# Side-chain changes in a minibinder for a Eubacterium JAB domain-containing protein

The target is a JAB domain-containing protein from Eubacterium.

Target sequence: MICKYGMKLDAIKHPVLVEEARYEVMAEELNDPQKIVNMFNDSVQLSDKAEEYLYMIALDSKCNALGIFEVAHGTATQCIMGTREILQRALISGAVSMAVLHNHPSGNPIPSKEDRKSQKKMSDAGNIIGINLLDFIIVGKDSYYSFKEERIM

Starting binder sequence: SDDDADDDGEFNEATFLRKARPAIRELFAEMAALDKFDKKKVKKAAKRLAKKYKLTKREKRLFRKKALPVVMDVVKDYIEKRQAAEAAAQ

Here is the predicted structure of the unmutated complex.
Amino acid sequence: MICKYGMKLDAIKHPVLVEEARYEVMAEELNDPQKIVNMFNDSVQLSDKAEEYLYMIALDSKCNALGIFEVAHGTATQCIMGTREILQRALISGAVSMAVLHNHPSGNPIPSKEDRKSQKKMSDAGNIIGINLLDFIIVGKDSYYSFKEERIM
Amino acid sequence: SDDDADDDGEFNEATFLRKARPAIRELFAEMAALDKFDKKKVKKAAKRLAKKYKLTKREKRLFRKKALPVVMDVVKDYIEKRQAAEAAAQ
């Protein structure tokens, strides 16, 4: 079981997580790209989205899911601009590590130049603040591209 | 203070991250609640939290030079977006 969270302000303007949805899916030991992709496709149907979406999954020290976050959707430019939003949510959730997922509605998971730039930026920033980016995964229709599997990270 | 104690020991990244991660999380949580972004308040809180989490002199330097700019950017972005949303809702 995994929760999808949003972020809001409480009465004294502190950021808090708000549960938006729950999914009955396997959410433990998500240390393998295929497990992560399967979880996202079984929960939010990421491979079926007609627009580009940017998600982050917050993980504990055992790679169990703390929660998933829809960070952005729309054009690839909006997805690239999601680094600060991802870090905000990772910090509030107490993440030890995270993975970032992004879909290509075309069905072709090959990274764009912008995707590669986003992966590098996110990995560098996460490492600096102690929240390890375990993988950056692009989800196509029946396939995915994992930067970790491709030994880019 | 730990500023004087030192940097004589061998740097250990795992030890640094174990101490720095909770410090950074607390720094963001405190500063995200500010009514407006204030760089000086963020820097002051970072110094206090580095002492609270017992960073060595070398670890404080790395925290200040590497981590703080990233946290500063994230805090600023959060506060400015919140302010813009509040203004639009008036």

Every structure and binding effect described here is predicted by computation rather than measured.

1. R82→K is likely a wash against the starting design, which remains the reference, meaning the best design so far. In binder helix 3, either side chain rests against target L9, and lysine adds a hydrogen bond to the backbone of target K13. Both are long and positively charged, which may make them interchangeable here.

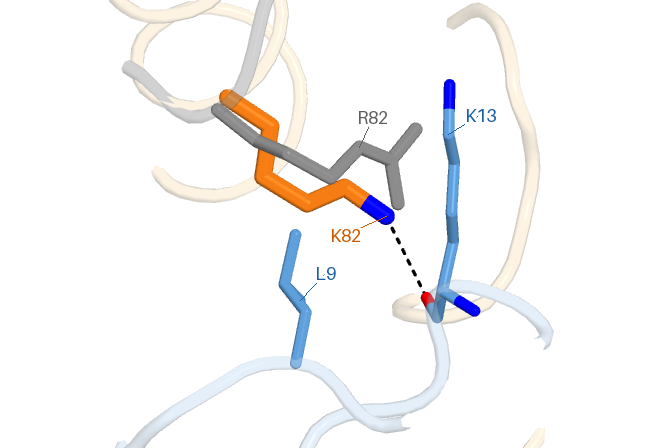
Binder R82→K beside target L9 and K13, with the old side chain in gray, the new one in orange and target residues in blue. Each close-up shows one of several predicted models, with close polar atoms joined by dashes; the discussion ignores those that don't recur across predictions.

2. The A29→I variant is predicted to be a far better binder than the reference. Alanine, in binder helix 1, has no steady contact with the target, whereas isoleucine just reaches target H14 and P15. Binder R25 also gains packing against target L91 and a hydrogen bond to the backbone of target I92, so the benefit may come partly from better seating of the helix. This variant becomes the reference.

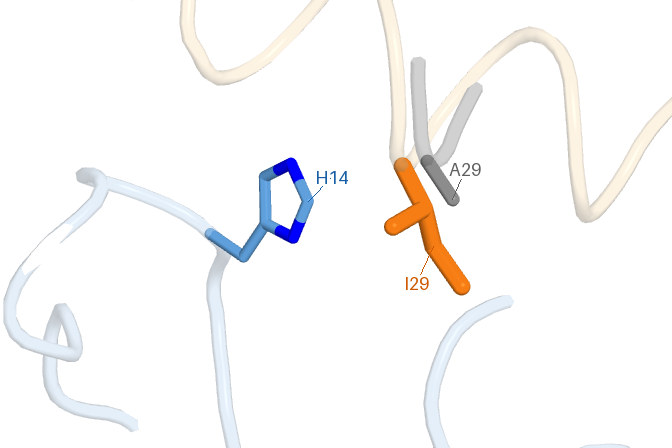
Binder A29→I with target H14.

3. Engineered into the reference, the R25→L mutation is expected to loosen binding greatly. This helix 1 arginine lies against target L91 and hydrogen-bonds to the backbone of target L91 and I92. Leucine touches both residues, but its side chain cannot donate hydrogen bonds, which probably explains the loss. Binder R21 also shifts, leaving target V96 and bonding to the backbone of target A95. R25 stays.

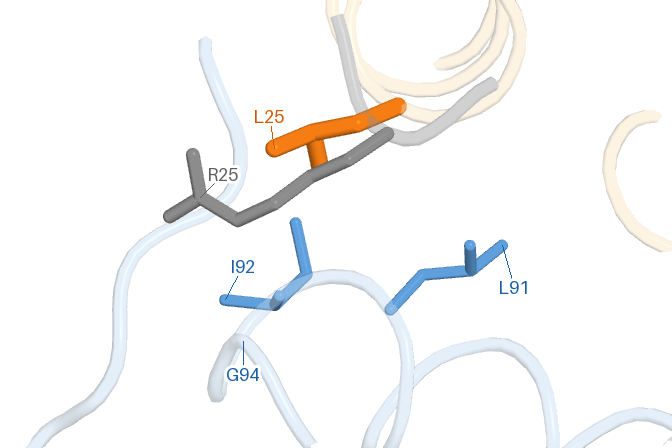
Binder R25→L with target L91, I92 and G94.

4. D77→A is likely neither a gain nor a loss. In binder helix 3, aspartate touches target R84 and hydrogen-bonds to target Q88, but sits near the like charge of target E85. Alanine keeps only the R84 contact. Relief from repulsion may offset the lost bond, and the reference keeps D77.

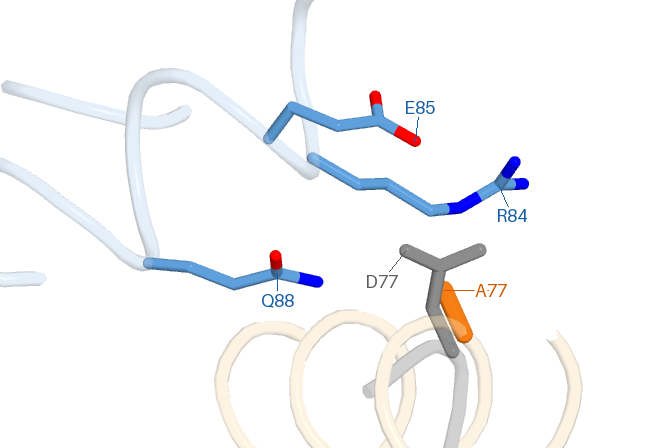
Binder D77→A with target R84, E85 and Q88.

5. The D73→W variant looks, as modelled, like neither a better nor a worse binder than the reference. The helix 3 aspartate forms a salt bridge with target R84. Tryptophan gives up that bridge but still lies against R84 and also reaches target T83 and K121. Its broad ring plausibly repays the lost charge pair with packing. The mutation is not carried forward.

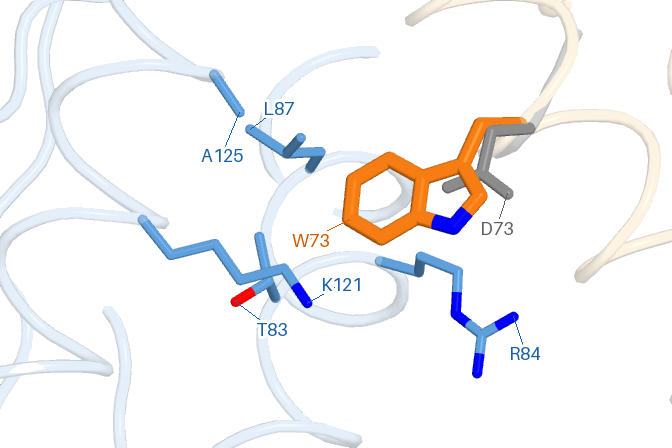
Binder D73→W with target T83, R84, L87, K121 and A125.

6. Introduced into the reference, the V74→S mutation is predicted to weaken binding. Valine, in binder helix 3, nestles against target L87 and Q88. Serine retains the hydrogen bond from the binder backbone to target Q88 but loses the packing, while binder R21 gains contact with target G130. A small polar side chain seems a poor match for this partly hydrophobic patch, and serine is set aside.

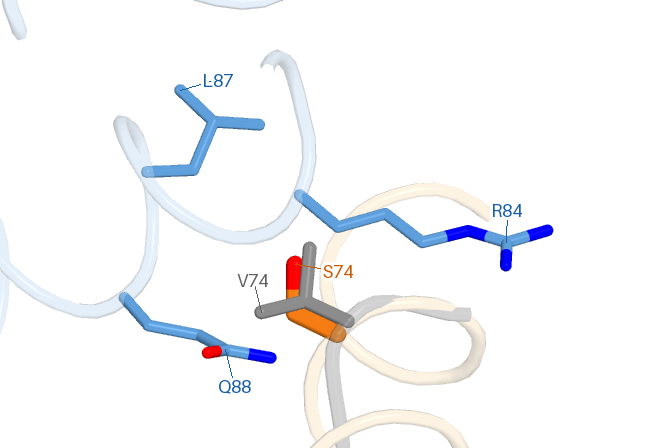
Binder V74→S with target R84, L87 and Q88.

7. D35→P is likely a wash. From a binder loop, aspartate forms a salt bridge with target K13, whereas proline makes no lasting contact with the target. The bridge may be worth little, as is common for charge pairs exposed to water, or proline may compensate by stiffening the loop. The reference is unchanged.

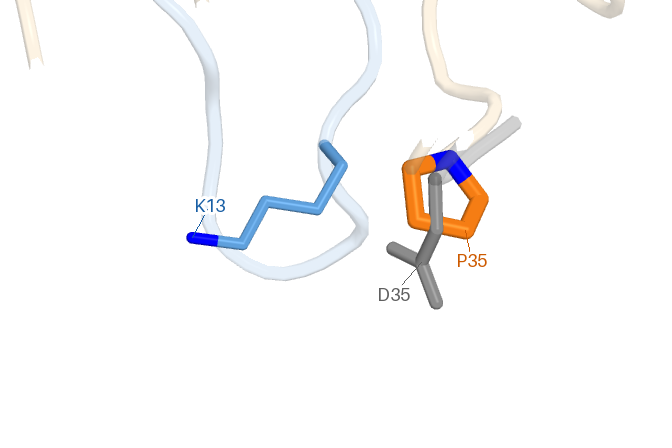
Binder D35→P with target K13.

8. The A33→Q variant looks like a worse binder than the reference in the prediction. Alanine in binder helix 1 sits against target K13. Glutamine instead touches and hydrogen-bonds to target H14, and binder R21 picks up contact with target G130. These added contacts do not explain the decline, though the longer side chain may hinder a close approach of the helix. A33 is retained.

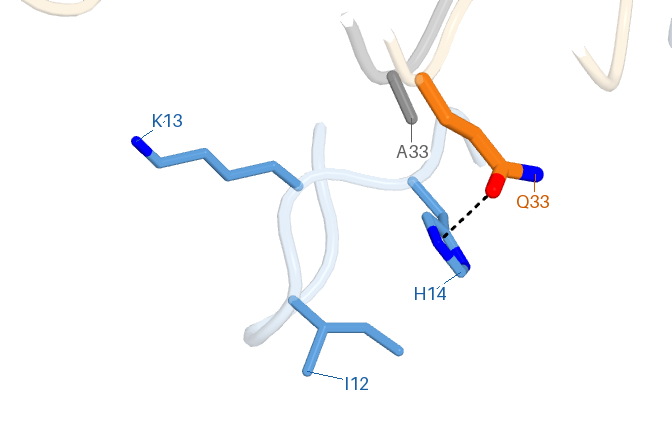
Binder A33→Q with target I12, K13 and H14.

9. Built into the reference, the I29→P mutation is computed to loosen binding sharply. Light contact with target H14 and P15 gives way to light contact with target P15 and I92. Binder R25 loses both its packing and its hydrogen bond with target L91, while gaining a bond to the backbone of target A95, and binder R21 leaves target V96. Proline lacks the backbone NH that a helix relies on, so it probably distorts helix 1 and displaces these neighbors. I29 stays.

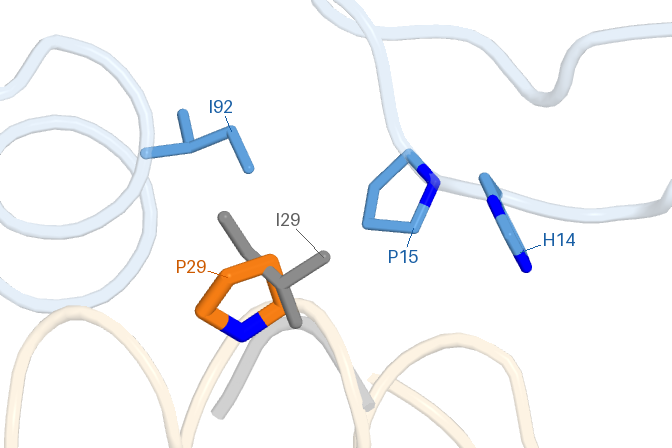
Binder I29→P with target H14, P15 and I92.

10. V74→Y is likely an even trade. Tyrosine preserves valine's packing against target L87 and Q88 and the backbone hydrogen bond to Q88, and it also reaches target R84. The site appears to have room for a larger residue, although the rigid ring and its hydroxyl bring no net advantage. The reference remains as it is.

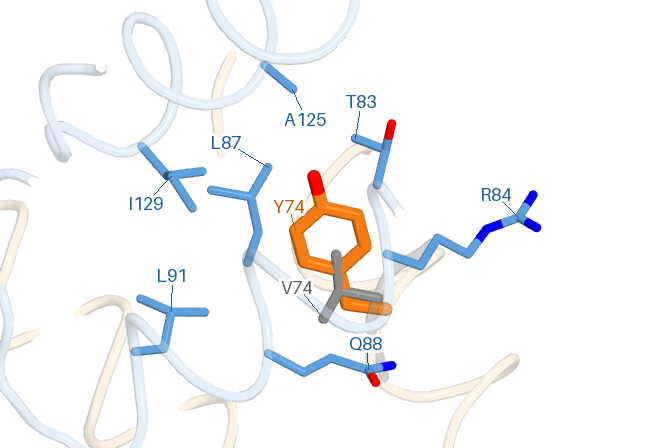
Binder V74→Y among target residues including R84, L87, Q88 and L91.

11. The F28→Q variant is predicted to be a far worse binder than the reference. Phenylalanine projects from binder helix 1 onto target Q88, L91 and I92, a largely hydrophobic stretch of helix. With glutamine, the binder cannot be placed reliably on the target, so no new contacts can be described. The ring is probably a central anchor that a polar amide cannot replace, and F28 is kept.

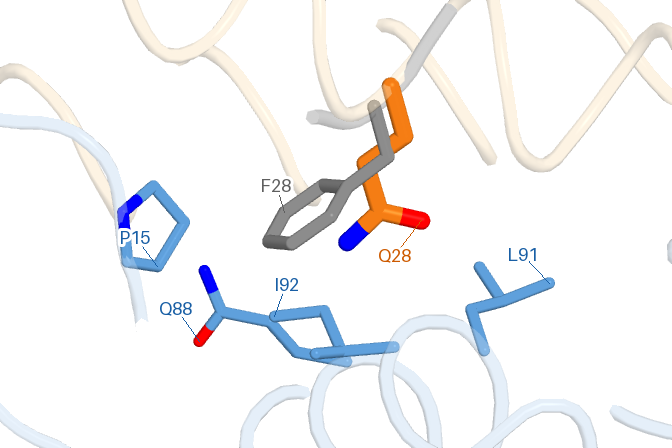
Binder F28→Q with target P15, Q88, L91 and I92.

12. Placed in the reference, the R25→E mutation is expected to weaken binding severely. Glutamate only grazes target L91 and G94, and arginine's hydrogen bonds to the backbone of target L91 and I92 disappear. Binder R21 again trades target V96 for the backbone of target A95. Leucine and glutamate differ greatly, yet neither offers a donor to backbone carbonyls, which suggests that this is arginine's main role. The reference keeps R25.

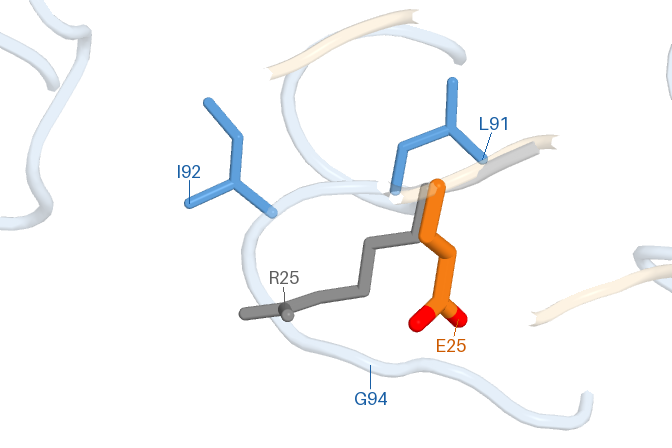
Binder R25→E with target L91, I92 and G94.

13. Y78→F is likely an improvement. In binder helix 3, tyrosine lies against target M7, L9 and Q88. Phenylalanine holds these contacts and adds target P15. Removing the hydroxyl may let the ring settle into this mostly nonpolar patch without the cost of burying a polar group. The variant, carrying I29 and F78, becomes the reference.

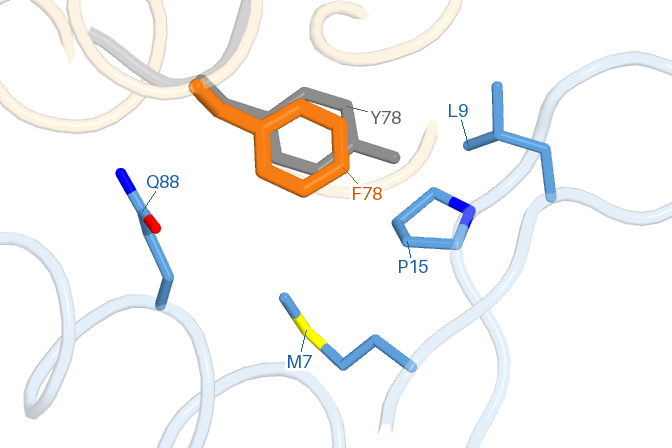
Binder Y78→F with target M7, L9, P15 and Q88.

14. The D73→Y variant looks, by computation, like a worse binder than the reference. Tyrosine still leans on target R84 but loses the salt bridge. Unlike tryptophan in the earlier reference, it gains no contact with target T83 or K121, so the lost charge pair appears to go uncompensated. D73 stays.

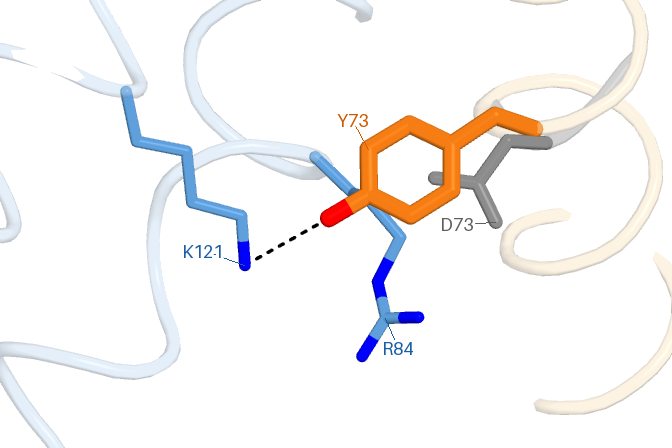
Binder D73→Y with target R84 and K121.

15. Engineered into the reference, the A33→Y mutation is predicted to loosen binding greatly. Tyrosine exchanges alanine's contact with target K13 for target H14 and P15, and binder I29 loses its contact with H14. Binder R21 gains packing against target G130 and binder E86 forms a salt bridge with target K13, but these do not rescue the variant. Together with the glutamine result, this suggests that bulk at position 33 crowds the interface. A33 is kept.

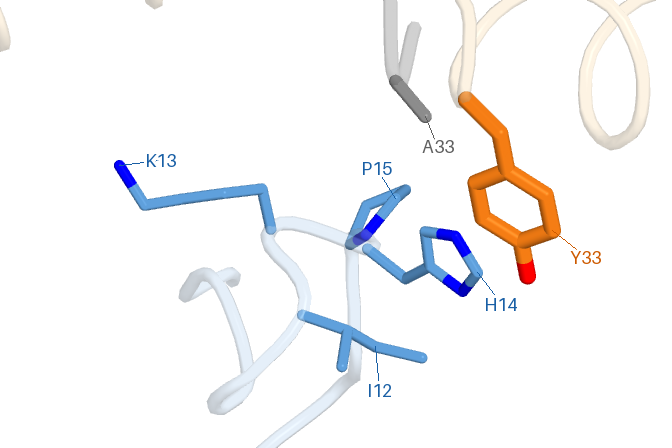
Binder A33→Y with target I12, K13, H14 and P15.

16. D35→W is likely a setback. The binder loop loses its salt bridge with target K13, and tryptophan finds no stable contact with the target. Proline loses the same bridge without penalty, so the contacts alone do not explain the result. A large hydrophobic ring left without a partner may simply suit the loop poorly. D35 remains.

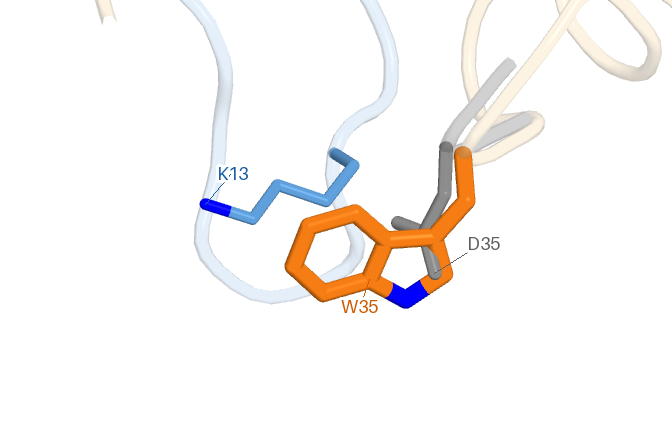
Binder D35→W with target K13.

17. The V74→L variant is modelled as a better binder than the reference. Leucine maintains the packing against target L87 and Q88 and the backbone hydrogen bond to Q88, and extends to target R84. Tyrosine reaches the same residues without benefit in the earlier reference, so the gain may lie in how well a flexible aliphatic side chain fits the site. The mutation is carried forward.

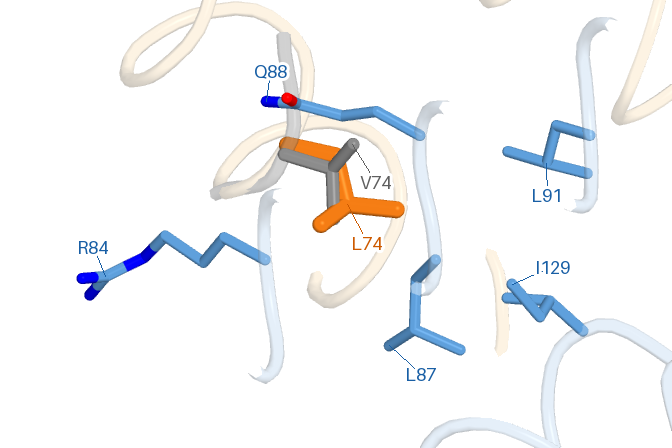
Binder V74→L with target R84, L87, Q88, L91 and I129.

The best design overall combines A29→I, Y78→F and V74→L. It is predicted to bind far better than the starting design, and its interface is modelled with confidence.

Final binder sequence: SDDDADDDGEFNEATFLRKARPAIRELFIEMAALDKFDKKKVKKAAKRLAKKYKLTKREKRLFRKKALPVVMDLVKDFIEKRQAAEAAAQ

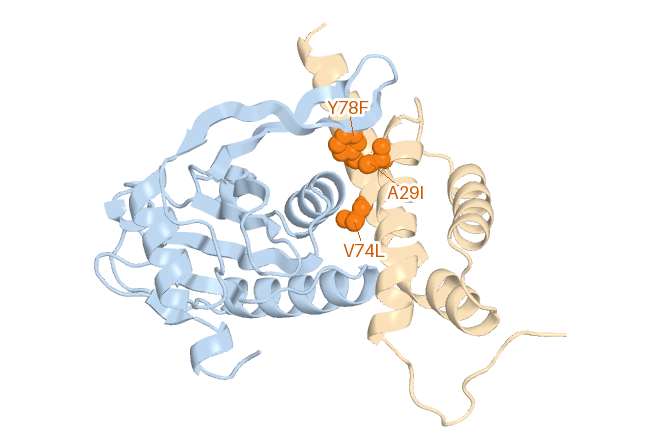
The whole final complex, with the target in pale blue, the binder in pale orange and the side chains that differ from the start as orange spheres.

For this target, the predictions favor an interface carried by binder helices 1 and 3. On helix 1, they favor phenylalanine at position 28 against target Q88, L91 and I92, and arginine at 25 to hydrogen-bond to the target backbone at L91 and I92. Isoleucine suits position 29, beside target H14 and P15, while position 33 does best as a small alanine. On helix 3, they favor leucine at 74 against target R84, L87 and Q88, and phenylalanine at 78 against target M7, L9 and P15. Binder position 73 appears to need either its salt bridge with target R84 or packing broad enough to replace it.

The predictions are more tolerant at binder positions 77 and 82, which accept alanine and lysine respectively, and at loop position 35, which accepts proline but not tryptophan. They argue against removing the hydrogen-bond donor at 25, placing a polar amide at 28 or a small polar residue at 74, interrupting helix 1 with proline at 29, and adding bulk at 33.